Q: What chemical problem does this site pose?

A: The target, a LACTB2 winged helix domain-containing protein from Rhodobacterales, mixes positively charged side chains with aromatic rings and small polar groups. A nanobody has to cover the rings while replacing the water it strips from the charges. Nothing here is measured: all structures and outcomes come from structure prediction.

Q: Numbering runs sequentially along each chain, with no antibody scheme.

Target: MQEKSIINALLHVRAQIIRDRLDGLDHVNALLVARGVVPEAQHVPRKLAQRRDTARLALDALRSGPKRSSEVAAHAMAAAGLSEQKAKAIMYQALYNLHRRGLVAQDGKVWRLSSDKVAA

Starting nanobody: EVQLLESGGGLVQPGGSLRLSCAASGRTSGIVPMAWFRQAPGKERELVSEIGFDGGTNYADSVKGRFTISRDNSKNTLYLQMNSLKPEDTAVYYCNAGAFENDRLNEYWGQGTLVTVSS

The two are predicted to dock like this:
Amino acid sequence: MQEKSIINALLHVRAQIIRDRLDGLDHVNALLVARGVVPEAQHVPRKLAQRRDTARLALDALRSGPKRSSEVAAHAMAAAGLSEQKAKAIMYQALYNLHRRGLVAQDGKVWRLSSDKVAA
Amino acid sequence: EVQLLESGGGLVQPGGSLRLSCAASGRTSGIVPMAWFRQAPGKERELVSEIGFDGGTNYADSVKGRFTISRDNSKNTLYLQMNSLKPEDTAVYYCNAGAFENDRLNEYWGQGTLVTVSS
Repeated sequence: MQEKSIINALLHVRAQIIRDRLDGLDHVNALLVARGVVPEAQHVPRKLAQRRDTARLALDALRSGPKRSSEVAAHAMAAAGLSEQKAKAIMYQALYNLHRRGLVAQDGKVWRLSSDKVAA
Repeated sequence: EVQLLESGGGLVQPGGSLRLSCAASGRTSGIVPMAWFRQAPGKERELVSEIGFDGGTNYADSVKGRFTISRDNSKNTLYLQMNSLKPEDTAVYYCNAGAFENDRLNEYWGQGTLVTVSS
């Protein structure tokens, strides 16, 4: 009885952390694993923000200078709390869209702002 | 290199539906973003819809609620379901993909497939 109740409470707290974007997901997952419960892969609501929001995040990453696409993704991980896979997915999409619009350019493996087109 | 092969275009009456497909082949492991563009006669090419590797989607305002983009990452195939078609949807539709290969974006385009919406 108590072990089931503890697991259920941890699952409830986990759901609240995900829903409300609170800290502690790694800790509650570790507690579940310690009790022999593999946490279900949870679809965290990582809002794929409007295109302008993801574009802004990628542009913000490049304001400090040229970066590799993997470094733009790392910026998104830190700034928006995204997993590596999600950060790569949305930042590569954003770089692609910005490149198509002429707002960023690549030189080999390095991405940079296109100074003539990033006035706004 | 990535090659994009499109299919599904044709002539359809207003209110009708078409489904476009775009099969990606070659070095597909780095494909992340895929998109549909269109170019109507006398107009500039415009983005219709885009989809990220994790399934996140965006649509041009003119097609929201009528068009649905999807992709099958296991087959590297992009789809566009077009419903409630209107004469202004008449255009050549292009498949587009970005592939990040060792931090470098390479861009690929399909040949285009014609969609004509006419009574």

What does the replacement G98E do?

A: Binder G98, in CDR3, only grazes target Y96. With glutamate, predicted affinity is lower. No reliable pose emerges; a charge may sit poorly beside that ring.

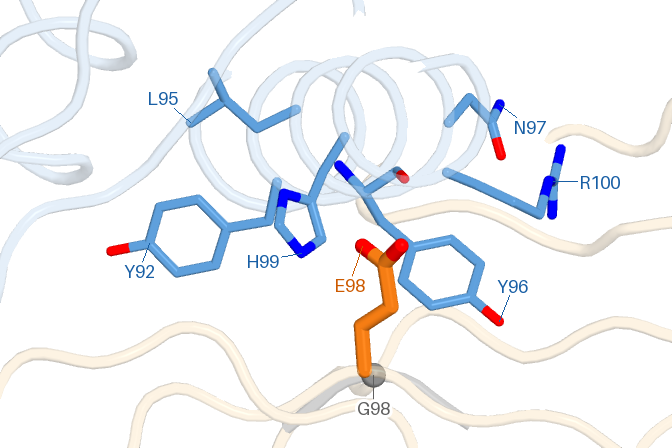
G98E overlaid on the earlier pose near target Y96, H99 and R100, with the old side chain gray, the new one orange and target residues blue. In every panel, a dashed line is a polar contact in that particular model; the text goes by what most predictions agree on, which may be fewer bonds.

Q: What about V32I/F53M/L105P?

A: In the binder, V32 of CDR1 brushes target A89 and Y92, and F53 of CDR2 rests on A89. L105 of CDR3 lies against target Y96, H99 and W111, its backbone hydrogen-bonding to Q106. The combination is predicted to diminish binding, and its placement is uncertain. Proline lacks a backbone NH and could disrupt the Q106 bond, though the replacements cannot be judged separately.

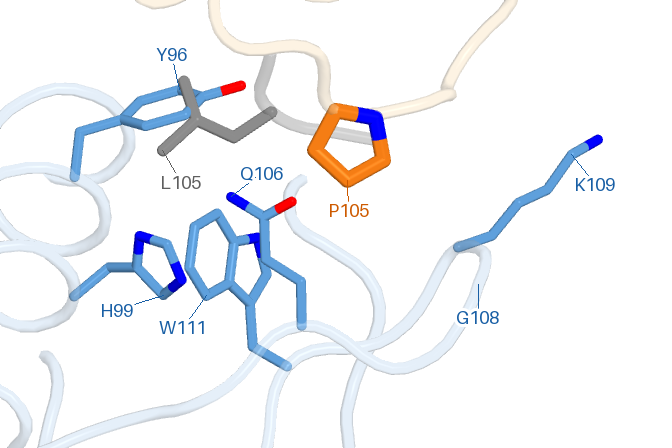
L105P beside target Y96, H99, Q106 and W111.

Q: And G98H/N102D?

A: Both are in CDR3, where G98 skims target Y96 and N102 skims target K109. This pair is superior by the score and becomes the current lead. H98 stacks up against Y96, D102 forms a salt bridge with K109, and binder E50 gains a hydrogen bond to Y96. Either ring contact or charge pairing could account for the gain.

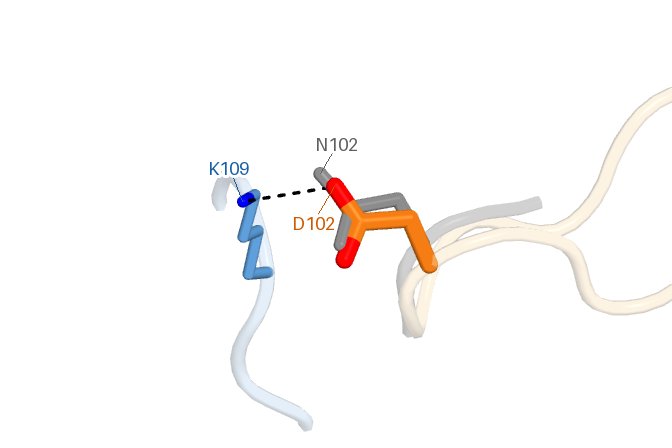
N102D beside target K109.

Q: How does F53L/L105F compare with that?

A: In the current lead, binder F53 touches target A89 and bonds through its backbone to Q93, while L105 meets W111 and bonds to Q106. Predicted affinity drops. L53 keeps A89, F105 contacts Y96 and W111, and binder G56 gains a backbone bond to target R51. However, the bonds to Q93 and Q106 go, along with the D102 salt bridge and binder R104's contact with target G108. The larger ring may displace CDR3.

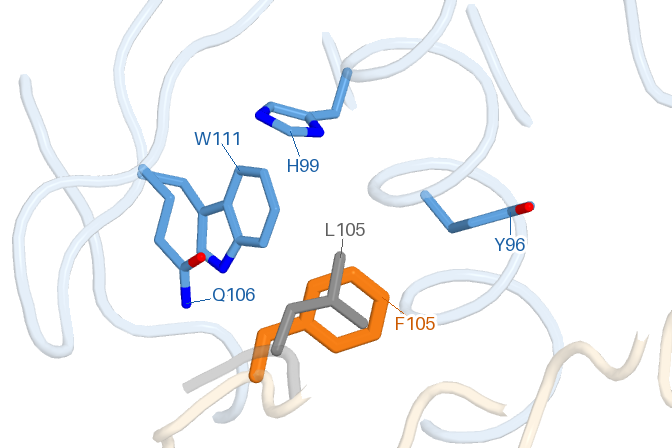
L105F among target Y96, H99, Q106 and W111.

Q: What happens with D54L/L105W?

A: Binder D54, in CDR2, pairs with target R51 and touches Q93; L105 sits by W111 and Q106. Predicted affinity is much lower, and the model finds no dependable pose. Leucine cannot pair with arginine, and tryptophan may be too bulky.

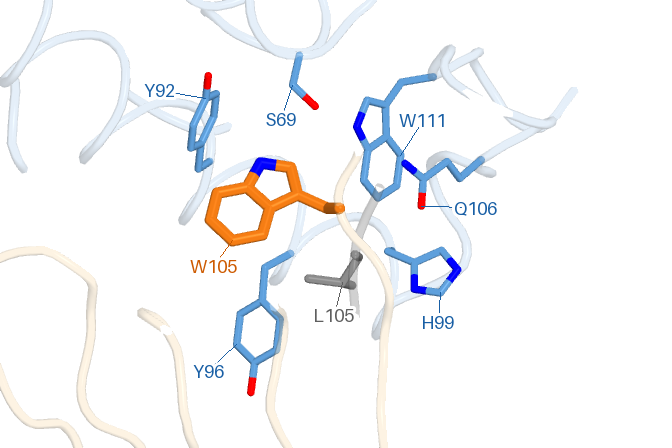
L105W near target Y96, H99, Q106 and W111.

Q: And F53Y/G56Y/F100L?

A: Binder F53 contacts target A89 and Q93, and G56 of CDR2 just reaches R51. F100 of CDR3 nestles among target S69, Y92, L95 and W111. This step is far inferior by the score, with the docking unresolved. Leucine may underfill that largely hydrophobic pocket, or the tyrosines may crowd CDR2.

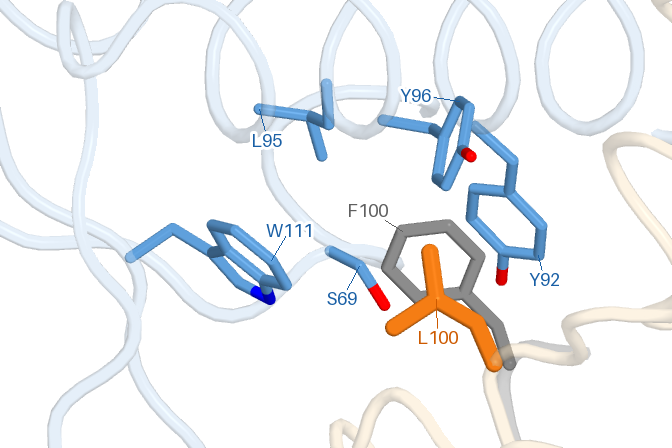
F100L overlaid on the earlier pose among target S69, Y92, L95 and W111.

Q: What does D54K/D102H do?

A: These binder aspartates form salt bridges with target R51 and K109, respectively. Replacing them is predicted to diminish binding. K54 finds no lasting partner, and H102 hardly reaches K109. Lost charge pairing is the likely cause, with lysine also facing repulsion from R51.

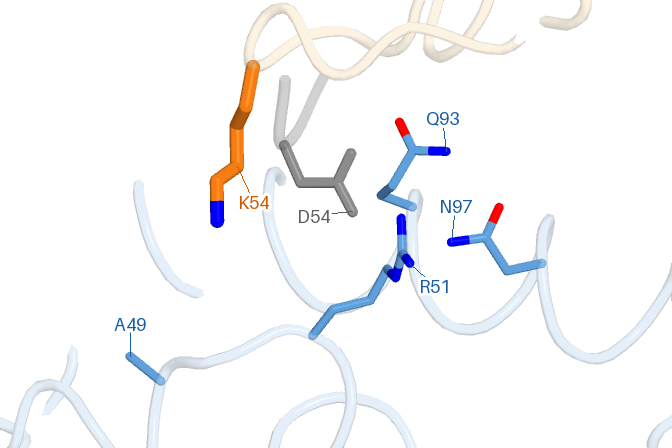
D54K near target R51, Q93 and N97.

Q: How about E50D/D102Y?

A: Binder E50, in CDR2, pairs with target R100 and hydrogen-bonds to Y96, while D102 pairs with K109. Predicted affinity falls sharply. No pose is trustworthy, but aspartate may be too short to reach R100, and tyrosine removes the charge facing K109.

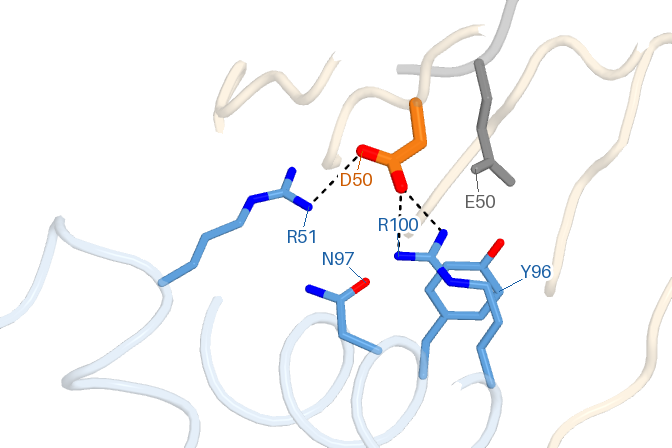
E50D near target Y96, N97 and R100.

Q: What comes of F53A/G56N/T57I?

A: All lie in CDR2. F53 contacts target A89 and Q93, G56 grazes R51, and T57 has no consistent partner. The step is predicted to boost binding and becomes the current lead. A53 gives up A89 but keeps the backbone bond to Q93, so the ring seems dispensable. Neither N56 nor I57 holds a steady contact here, leaving the gain unexplained.

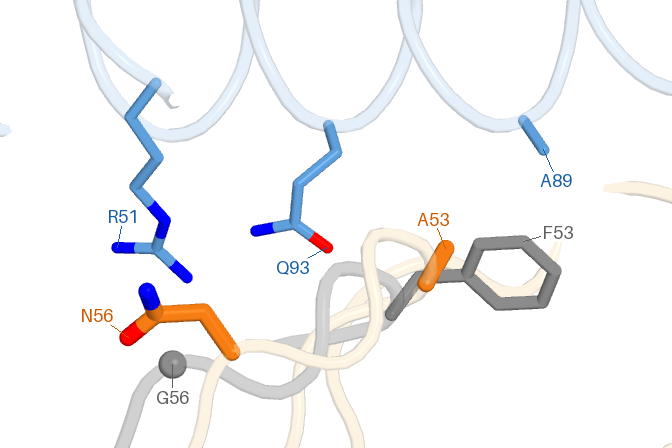
F53A and G56N near target R51, A89 and Q93.

Q: And F100I/D102L?

A: Binder F100 fills the pocket of target S69, Y92, L95 and W111, while D102 now only brushes K109. The result is far inferior by the score. I100 retains just Y92, and L102 remains marginal. Binder D103 loses its backbone bond to W111, and R104 leaves target G108 and K109. A branched side chain probably fills the pocket poorly, unsettling its neighbours, though D102L may contribute.

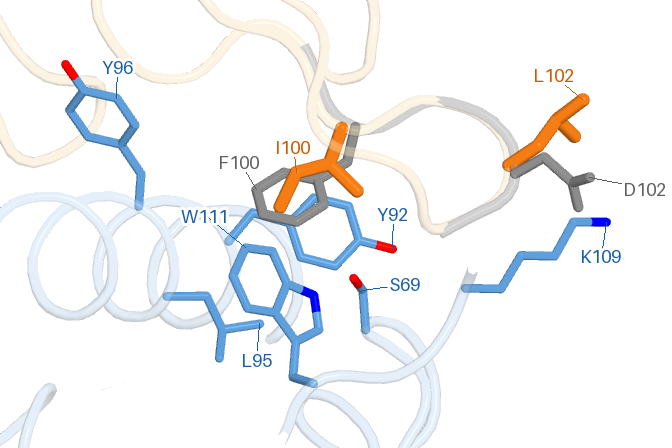
F100I and D102L near target Y92, L95, K109 and W111.

Q: What about F100N/D103W/R104V?

A: Besides F100 in its pocket, this involves two CDR3 neighbours. Binder D103 pairs with target R68, touches K109, and hydrogen-bonds to S69, S70, Q106 and W111. R104 lies along target G108 and K109. Predicted affinity is far lower, with no convincing pose. Putting a polar group in the pocket and a large ring in the polar network plausibly mismatches both.

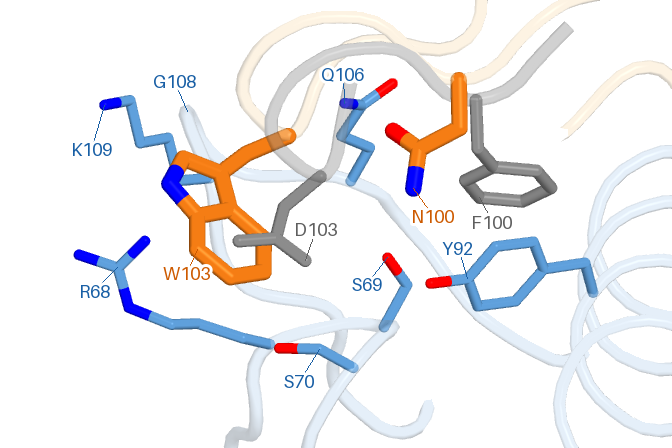
D103W and F100N overlaid on the earlier pose near target R68, S69, S70 and Y92.

Q: What does P33N do by itself?

A: Binder P33, in CDR1, leans on target Y96. With asparagine, predicted affinity is higher, making this the current lead. N33 keeps that contact and adds a hydrogen bond to Y96, while E50 loses its own. Binder V32 now touches Y96, and both V32 and D54 gain backbone bonds to target Q93. The amide, perhaps helped by a freer backbone, seems to seat the loops better against this helix.

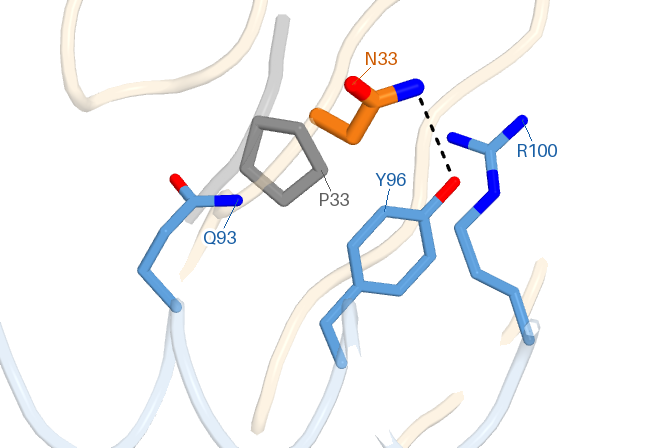
P33N near target Q93, Y96 and R100.

Q: And D102F/L105V?

A: Binder D102 is at the fringe of target K109; L105 covers Y96, H99 and W111 and bonds to Q106. The pair is inferior by the score. F102 only grazes S69 and Y92, and V105 keeps W111 and Q106 but loses Y96 and H99. Binder H98 gains a bond to Y96 and R104 trades K109 for Q106, while D103 loses a bond to S70. Valine may be too short to span the patch.

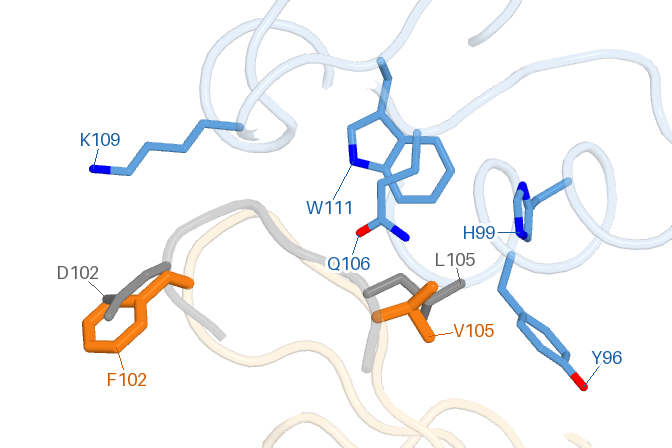
L105V and D102F near target Y96, H99, K109 and W111.

Q: How does E50Q/D54H/D103Q fare?

A: Binder E50 pairs with target R100, D54 engages R51 and Q93, and D103 sits against R68 and K109 while bonding to S69, S70 and W111. The step is predicted to diminish binding greatly, and no pose can be relied on. Removing so much negative charge probably suits this basic surface badly.

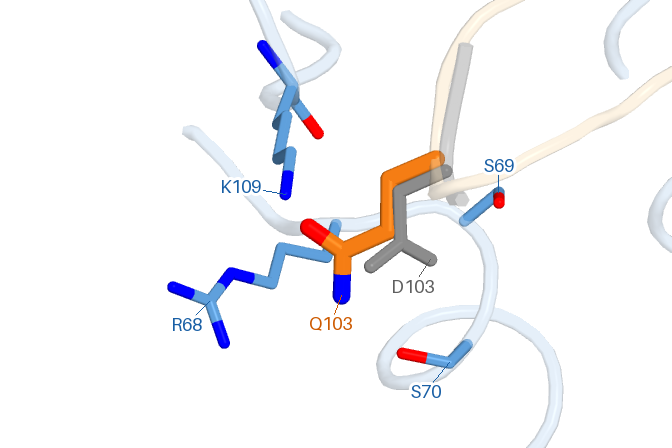
D103Q overlaid on the earlier pose near target R68, S69, S70 and K109.

Q: What about G52E/D103N/L105Y?

A: Binder G52, in CDR2, scarcely meets target Q93. D103 holds its network around S69 and S70, and L105 its aromatic patch and Q106 bond. Predicted affinity is much lower. E52 forms salt bridges with target R51 and R100 and bonds to Q93, but D54 loses Q93. N103 keeps R68 and the serines while losing K109 and W111. Y105 touches Y96, Q106 and W111 without the backbone bond or H99. The new salt bridges apparently cannot offset these losses.

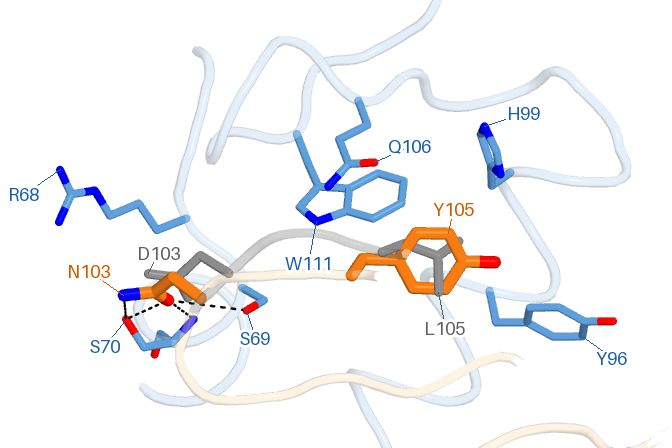
D103N and L105Y near target R68, S69, S70, Q106 and W111.

Q: And D103P?

A: Binder D103 contacts target R68 and K109 and bonds to S69, S70 and W111. Proline is far inferior by the score. P103 touches only K109; binder D102 picks up a bond to S69, and R104 shifts from K109 to Q106. With neither a carboxylate nor a backbone NH, proline presumably cannot sustain the network.

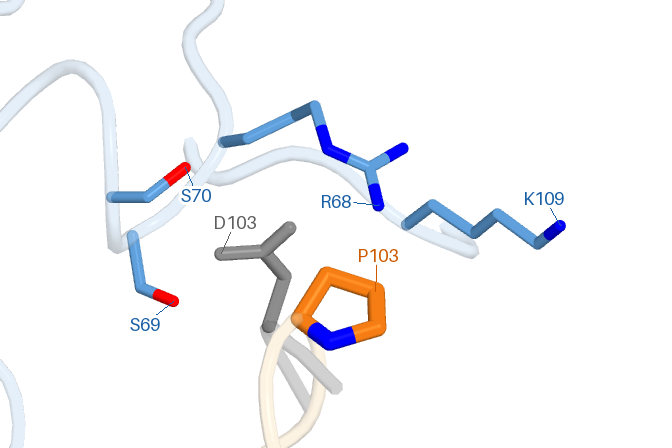
D103P near target R68, S69, S70 and K109.

Q: Which design is best overall?

A: The one carrying P33N/F53A/G56N/T57I/G98H/N102D. Its predicted affinity is far higher than the starting nanobody's, and its interface is modelled with confidence, with binder N56 now resting against target R51.

Final sequence: EVQLLESGGGLVQPGGSLRLSCAASGRTSGIVNMAWFRQAPGKERELVSEIGADGNINYADSVKGRFTISRDNSKNTLYLQMNSLKPEDTAVYYCNAHAFEDDRLNEYWGQGTLVTVSS

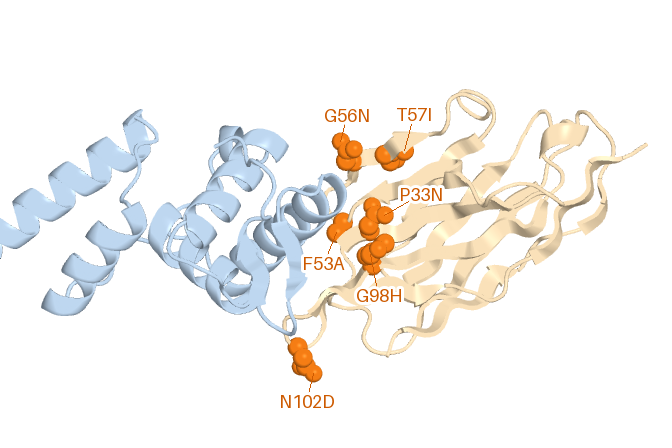
The final complex, with the target pale blue, the binder pale orange and side chains that differ from the start as orange spheres.

Q: What does this target want from a binder?

A: The predictions favor a CDR3 with an aromatic F100 in the pocket by target Y92, L95 and W111, a compact acidic D103 bonding to S69 and S70, and a medium-sized hydrophobic L105 across Y96, H99 and W111. Around target Y96 they favor binder V32, a hydrogen-bonding N33 and the H98 ring. In CDR2, acidic E50 and D54 answer target R100 and R51, while backbone bonds hold Q93 and alanine suffices at 53.

They disfavor glutamate at binder position 98 and proline at 103. On weaker evidence, since the replacements come in groups, they also disfavor removing the acids, shrinking F100, resizing L105, or giving up backbone hydrogen bonds for new side-chain contacts.